# Mutating a nanobody against the toxin RelE

The target is the bacterial addiction module toxin RelE.

Target sequence: MRIRVTKRADAHIEQAAIWWEQNRPLSPGALDEELAEAFTLLISQPAIGAPALNAETRGVRRVHLARVHYYLYYRVRGEQIEVLALWHTSRGTSPPV

Starting nanobody binder, numbered sequentially along the chain: EVQLQASGGGLVQAGGSLRLSCAASGSNSRVVAMAWYRQSPGKERELVAKSRRGRLTYADSVKGRFTISNDAAKNTVDLQMNSLKPEDTAVYYCNALFLLRSGGEYSPKEVWGQGTQVTVSS

Folding the sequences together gives this model.
Amino acid sequence: MRIRVTKRADAHIEQAAIWWEQNRPLSPGALDEELAEAFTLLISQPAIGAPALNAETRGVRRVHLARVHYYLYYRVRGEQIEVLALWHTSRGTSPPV
Amino acid sequence: EVQLQASGGGLVQAGGSLRLSCAASGSNSRVVAMAWYRQSPGKERELVAKSRRGRLTYADSVKGRFTISNDAAKNTVDLQMNSLKPEDTAVYYCNALFLLRSGGEYSPKEVWGQGTQVTVSS
Repeated sequence: MRIRVTKRADAHIEQAAIWWEQNRPLSPGALDEELAEAFTLLISQPAIGAPALNAETRGVRRVHLARVHYYLYYRVRGEQIEVLALWHTSRGTSPPV
Repeated sequence: EVQLQASGGGLVQAGGSLRLSCAASGSNSRVVAMAWYRQSPGKERELVAKSRRGRLTYADSVKGRFTISNDAAKNTVDLQMNSLKPEDTAVYYCNALFLLRSGGEYSPKEVWGQGTQVTVSS
């Protein structure tokens, strides 16, 4: 299993990384650590995430990055795990997946 | 293409100090976890110190004497070893978890450095 990240999700990750650098300087790298842990888990257990109910028919799942307060949205495409969004848990909207 | 280079070993008398350094190389690598291990002849490799997910872990035999740290500017992982004892004699290995990113693909990768010898004489 390989982790592929869409251009939109990559932009989400970049924006989150900038935010963490500016707003959580005492926890540098926390986002990168949680992403690495999540990707390691998904490679071994692709179906571990909960169905994203507003996109379940498209096979979208999400995992909770609780330490950093994000959901990582993904789907399984053959031997790829396609990352669709990184979305802060406090937002009132769902990501466009 | 990510590599770790360990340095700083040597011969020191009991009670002395050494600072080990482990330099990471690779243009698009992010170090997300780090550890130092050691191996004495005839023994299994053992964890000495680990930094992962905001937590520091030390082997009981080194607590209060050894400190793991990182320097993001130099992209290094250091082990400060104080109050060294003959039983600290071993080859020390650094280990890191990287998050590699290339062409829209992310890969977590565990990498080991070459060992560096530490010898503590009485």

All structures and effects described here are computed predictions, not measurements.

## P108F

Once P108F is made, the binder is predicted to grip the target far more loosely than the baseline, the starting design, does. P108, in binder CDR3, rests against F39, T40 and I43 on a target helix. The candidate has no reliable placement, perhaps because phenylalanine is too bulky here, and is dropped.

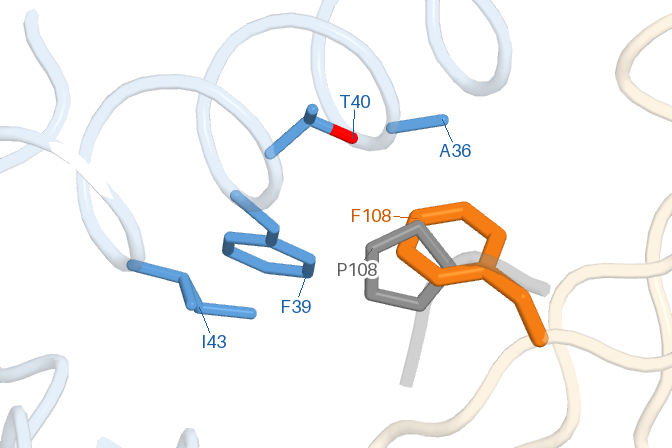
P108F beside target A36, F39, T40 and I43, with the old side chain gray, the new one orange and target residues blue. In every panel, a dashed line is a polar contact in that particular model; the text goes by what most predictions agree on, which may be fewer bonds.

## V32I + R53G

The binder is changed by V32I + R53G, and a large impairment of binding is predicted. In CDR1, V32 touches target D32, E33 and A36. In CDR2, R53 forms a salt bridge with target E34, a backbone hydrogen bond to E33 and a contact with E37. The candidate cannot be placed with confidence. Losing a positive charge on this acidic helix is a plausible cause, but neither mutation is isolated. Both are dropped.

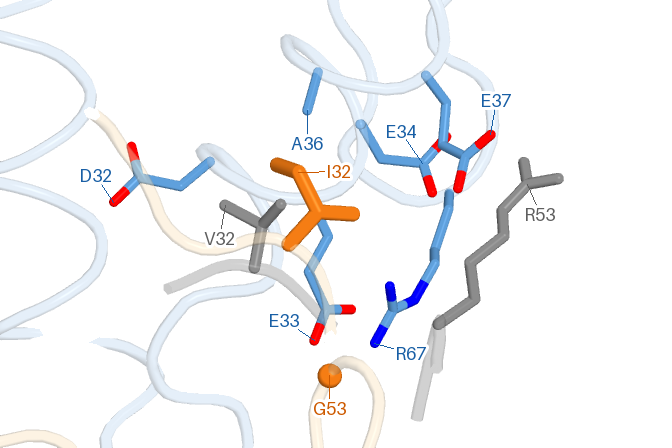
V32I + R53G laid onto the earlier pose, near target D32, E33, E34, A36 and E37.

## R101L + G104I

R101L + G104I on the target: a probable large impairment of binding. Both sit in CDR3, where R101 pairs with target D10 and G104 makes a backbone hydrogen bond with V5 on a target strand. No dependable pose emerges. Leucine cannot keep the salt bridge, and β-branched isoleucine restricts the loop, so either could contribute. The baseline stands.

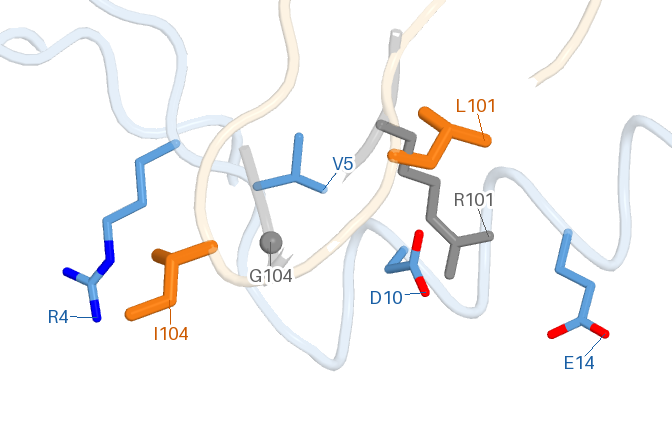
R101L + G104I near target R4, V5, D10 and E14.

## P108G

Predicted binding for P108G: likely far worse than that of the baseline. Glycine removes the ring that meets target F39, T40 and I43, and the pose is again uncertain. Together with P108F, this suggests that the position needs a side chain of modest size. Proline stays.

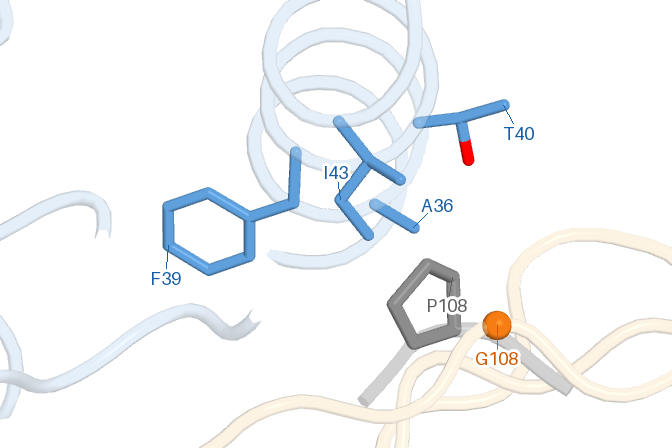
P108G laid onto the earlier pose, beside target A36, F39, T40 and I43.

## Y106M

The Y106M mutation is predicted to leave affinity about unchanged. Y106, in CDR3, pairs its backbone with target I3, nestles against I3, V5 and F39, and hydrogen-bonds to D10. Methionine loses the D10 bond but keeps the backbone pairing and lies against target V5, I13 and F39. A flexible hydrophobic chain seems an adequate substitute, but the baseline is retained.

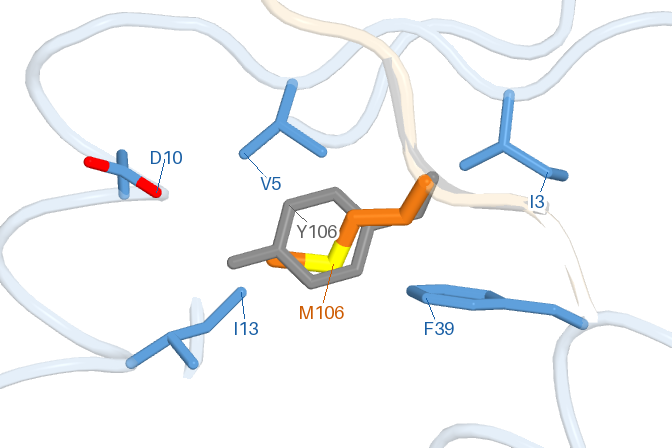
Y106M among target I3, V5, D10, I13 and F39.

## V32E + Y106L

The V32E + Y106L variant is set against the baseline, and its predicted binding is about the same. The pose, however, is different. Binder E32 leaves the valine's site and lies near the like charge of target D10, while L106 touches only target V5. These contacts do not explain the tie, and neither mutation is kept.

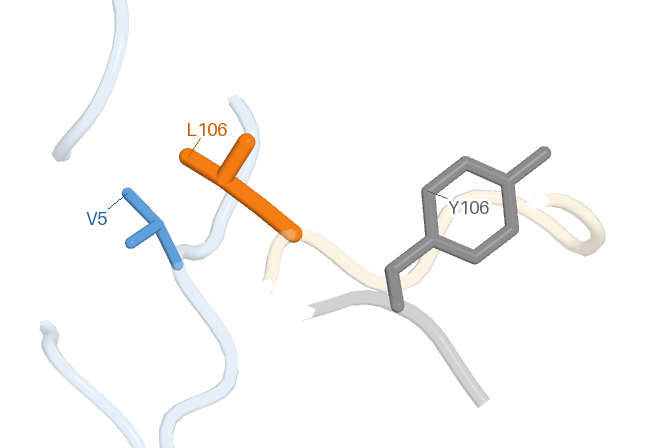
Y106L beside target V5, with the old binder laid onto the new pose.

## G104L

Once G104L is made, the binder is expected to grip the target more tightly than the baseline does. Leucine keeps the backbone hydrogen bond to target V5 and adds side-chain contact with V5, K7 and D10. Covering surface that glycine leaves bare probably outweighs the packing that binder E105 loses against target R2 and R4. This candidate becomes the baseline.

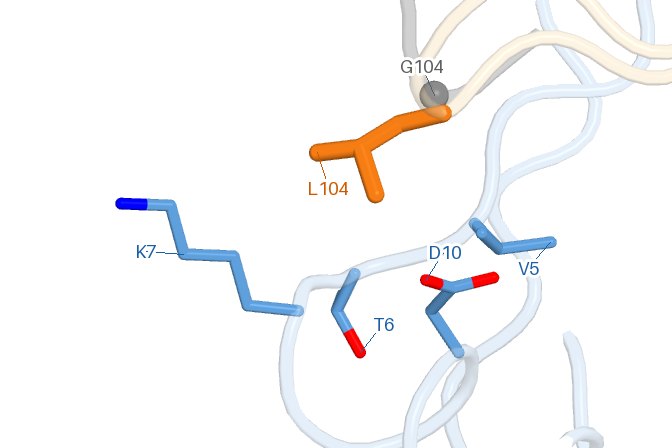
G104L beside target V5, T6, K7 and D10.

## R52S

The binder is changed by R52S, and the predicted result is impaired binding. R52, in CDR2, lies against target E37 and forms a salt bridge with it, whereas serine only grazes target E33. Binder R55 also comes near the like charge of target R67. The short side chain seems to give up an interaction with little in return, so arginine stays.

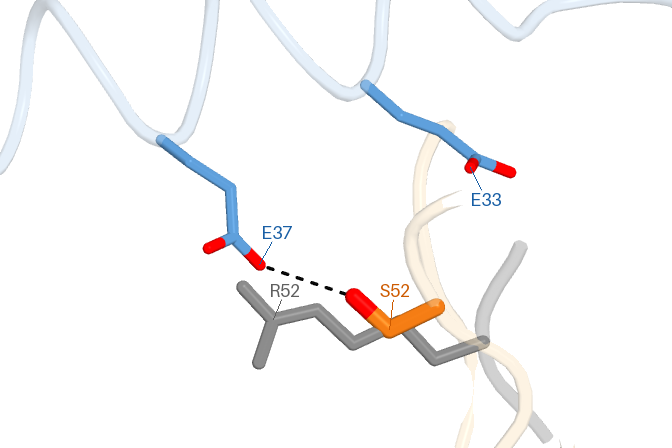
R52S near target E33 and E37.

## Y106F

Y106F on the target: a probable wash for binding. Phenylalanine preserves the backbone bond to target I3 and the contacts with I3, V5 and F39, losing just the hydroxyl's bond to D10. As with methionine, that bond appears dispensable. The baseline keeps tyrosine.

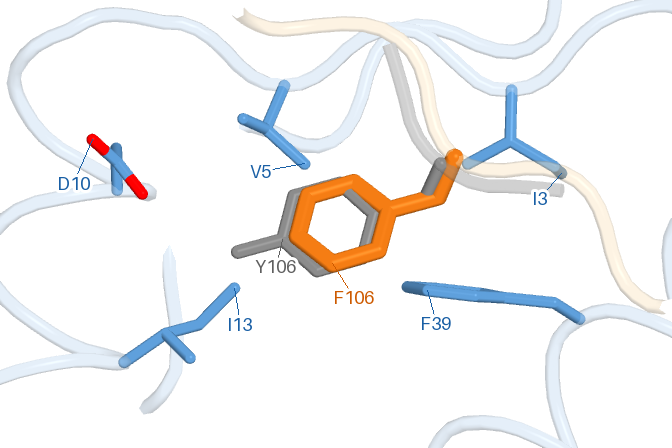
Y106F among target I3, V5, D10, I13 and F39.

## R101G

Predicted binding for R101G: likely far worse than that of the baseline. R101 forms salt bridges with target D10 and E14, while glycine makes no lasting contact. The pose moves, drawing binder Y37, L47 and K50 onto the target as binder R30 and V32 lose target D32. The arginine may help hold CDR3 in position, and its loss could also account for the R101L + G104I result. It is retained.

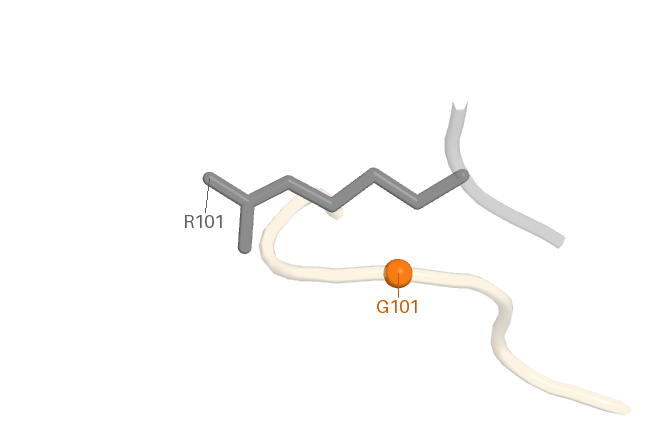
R101G with the old binder laid onto the new pose and no target residue close enough to be drawn.

## R52I

The R52I mutation is predicted to leave affinity roughly where it is. Isoleucine gives up the salt bridge to target E37 but settles against target G29 and E33. Binder K50 gains a salt bridge to target E33, while binder R53 trades its bridge to E34 for contact with P28 and G29. The new contacts may compensate in a way serine's cannot, so a charge at 52 seems optional. The baseline is unchanged.

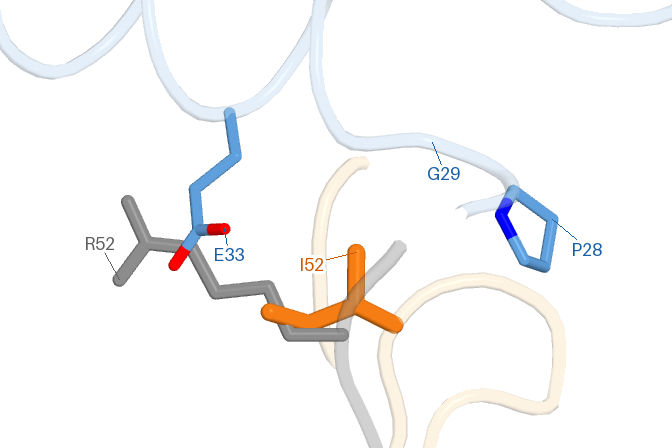
R52I near target P28, G29 and E33, with the old binder laid onto the new pose.

## V32Q + E105V

The V32Q + E105V variant is set against the baseline, and its predicted binding is superior. Binder Q32 meets target G29 and E33, where valine met D32, E33 and A36. In CDR3, V105 replaces a salt bridge to target R2 with packing against the same residue. Binder L97, L99 and Y106 also gain contact with target E37, L35 and I13, respectively. The fit may be closer overall, but credit cannot be divided. Both mutations join G104L in the baseline.

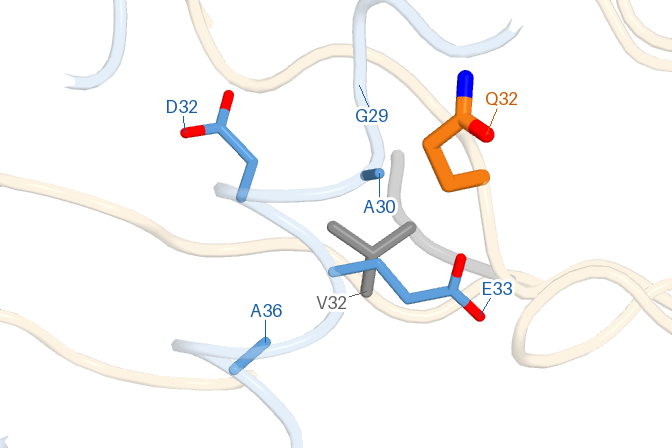
V32Q near target G29, A30, D32, E33 and A36.

## A33D

Once A33D is made, the binder is predicted to grip the target more loosely than the baseline does. A33, in CDR1, just brushes target E33 and E37. Aspartate adds contact and a backbone hydrogen bond with E33, but puts a negative charge beside both glutamates. Repulsion probably outweighs the gain, and alanine stays.

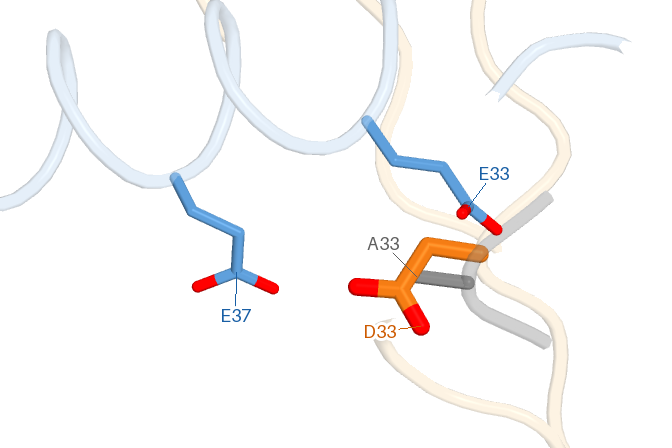
A33D beside target E33 and E37.

## V105P

The binder is changed by V105P, and a large impairment of binding is expected. V105 touches target R2 and lies between binder L104 and Y106, whose backbones bond to the target strand. The candidate has no trustworthy pose. Proline's constrained backbone may distort that pairing, and valine is kept.

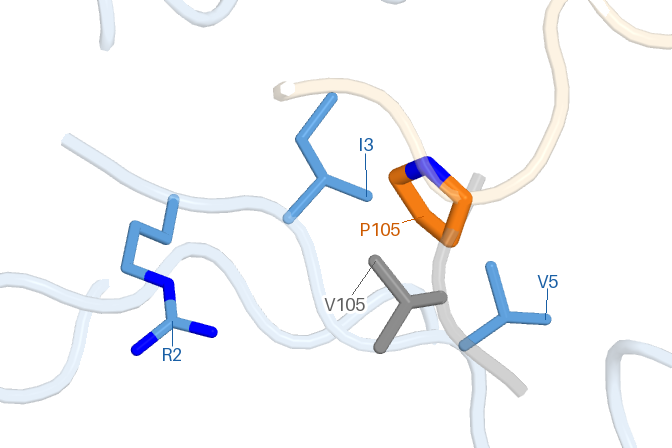
V105P beside target R2, I3 and V5.

## R53K

R53K on the target: a probable impairment of binding. Lysine retains the backbone bond to target E33 and the contact with E37, but the salt bridge to E34 disappears. Positive charge alone seems insufficient, perhaps because the bridge needs arginine's reach and broad guanidinium group. R53 stays.

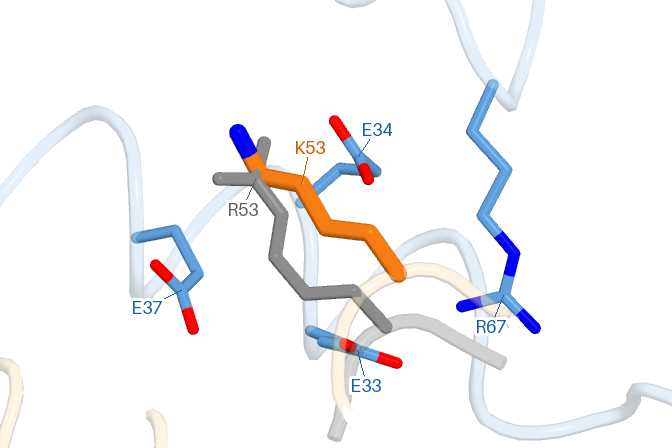
R53K near target E33, E34, E37 and R67.

## P108T

Predicted binding for P108T: likely better than that of the baseline. Threonine keeps proline's contacts with target T40 and I43 and releases A36 and F39. The pose adjusts, and binder Q32 leaves target E33 to lie against A36 and hydrogen-bond to its backbone. Binder R30 regains target D32, while binder R53 loses its backbone bond to E33. Threonine is compact like proline, and the gain may come from the reseating it permits. P108T enters the baseline.

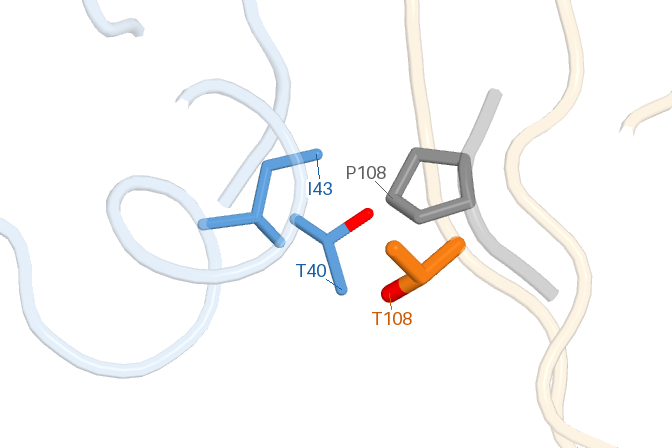
P108T beside target T40 and I43, with the old binder laid onto the new pose.

## Q32V

The Q32V mutation is predicted to compromise affinity. In this baseline, binder Q32 hydrogen-bonds to target T40 and the backbone of A36. Valine returns to target D32, E33 and A36 but can make neither bond, and binder T108 loses target T40. Although binder R101 regains its bridge to target D10, the reversion suggests that glutamine's amide matters in this background. Q32 is kept.

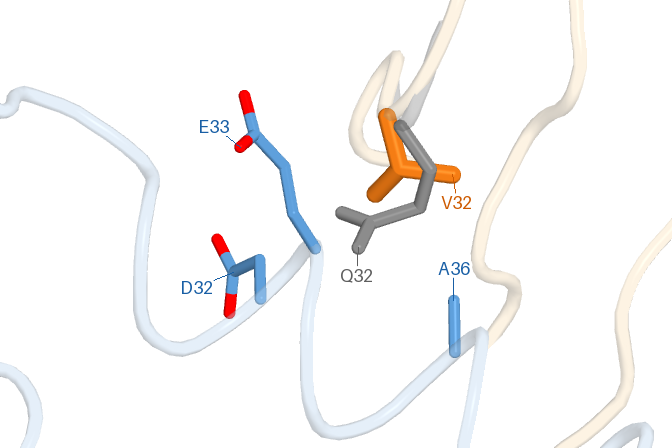
Q32V near target D32, E33 and A36, with the old binder laid onto the new pose.

## L97P + V105Y

The L97P + V105Y variant is set against the baseline, and its predicted binding is far inferior. L97, in CDR3, only skims target T40, and proline makes no stable contact. Y105 extends valine's contact with target R2 to R4 and hydrogen-bonds to target Q80. However, the pose moves and binder Q32 loses target A36. Proline may disturb the base of the loop, though tyrosine cannot be ruled out. Neither is adopted.

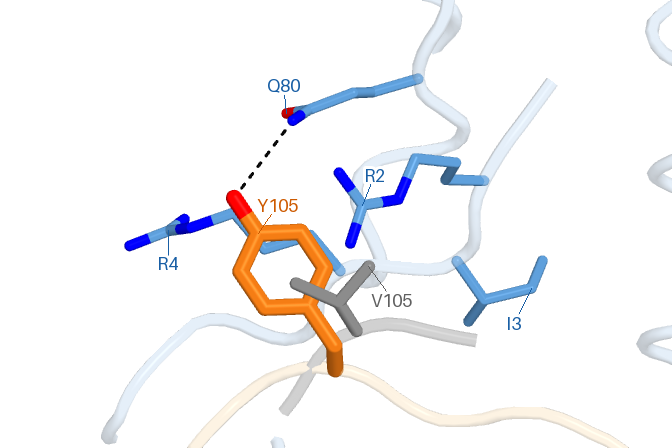
V105Y near target R2, I3, R4 and Q80.

## The final design and what RelE wants

The best design carries V32Q + G104L + E105V + P108T. It has a confidently modelled interface and is predicted to bind far better than the start.

Final sequence: EVQLQASGGGLVQAGGSLRLSCAASGSNSRVQAMAWYRQSPGKERELVAKSRRGRLTYADSVKGRFTISNDAAKNTVDLQMNSLKPEDTAVYYCNALFLLRSGLVYSTKEVWGQGTQVTVSS

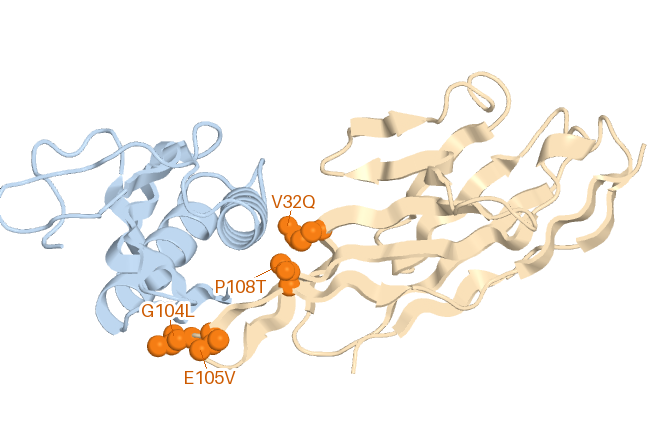
The whole final complex, with the target pale blue, the binder pale orange and side chains that differ from the start as orange spheres.

Along the target's R2–V5 strand, the predictions favor backbone pairing from binder 104 and 106, supported by hydrophobic side chains. Leucine suits 104, valine is accommodated at 105, and tyrosine, phenylalanine or methionine can serve at 106.

On the target's D32–I43 helix, they favor glutamine at binder 32 for hydrogen bonds to A36 and T40, and compact threonine at 108 against T40 and I43. Binder R30 and L99, both unmutated, add contact with target D32, A36 and F39. Facing the helix's glutamates, 53 prefers arginine, while 52 accepts arginine or isoleucine. Arginine at binder 101 also seems worth keeping, although its salt bridges are absent from the final model.

The predictions disfavor an acid at binder 33, serine at 52, lysine at 53, glycine at 101, proline at 105, and either phenylalanine or glycine at 108.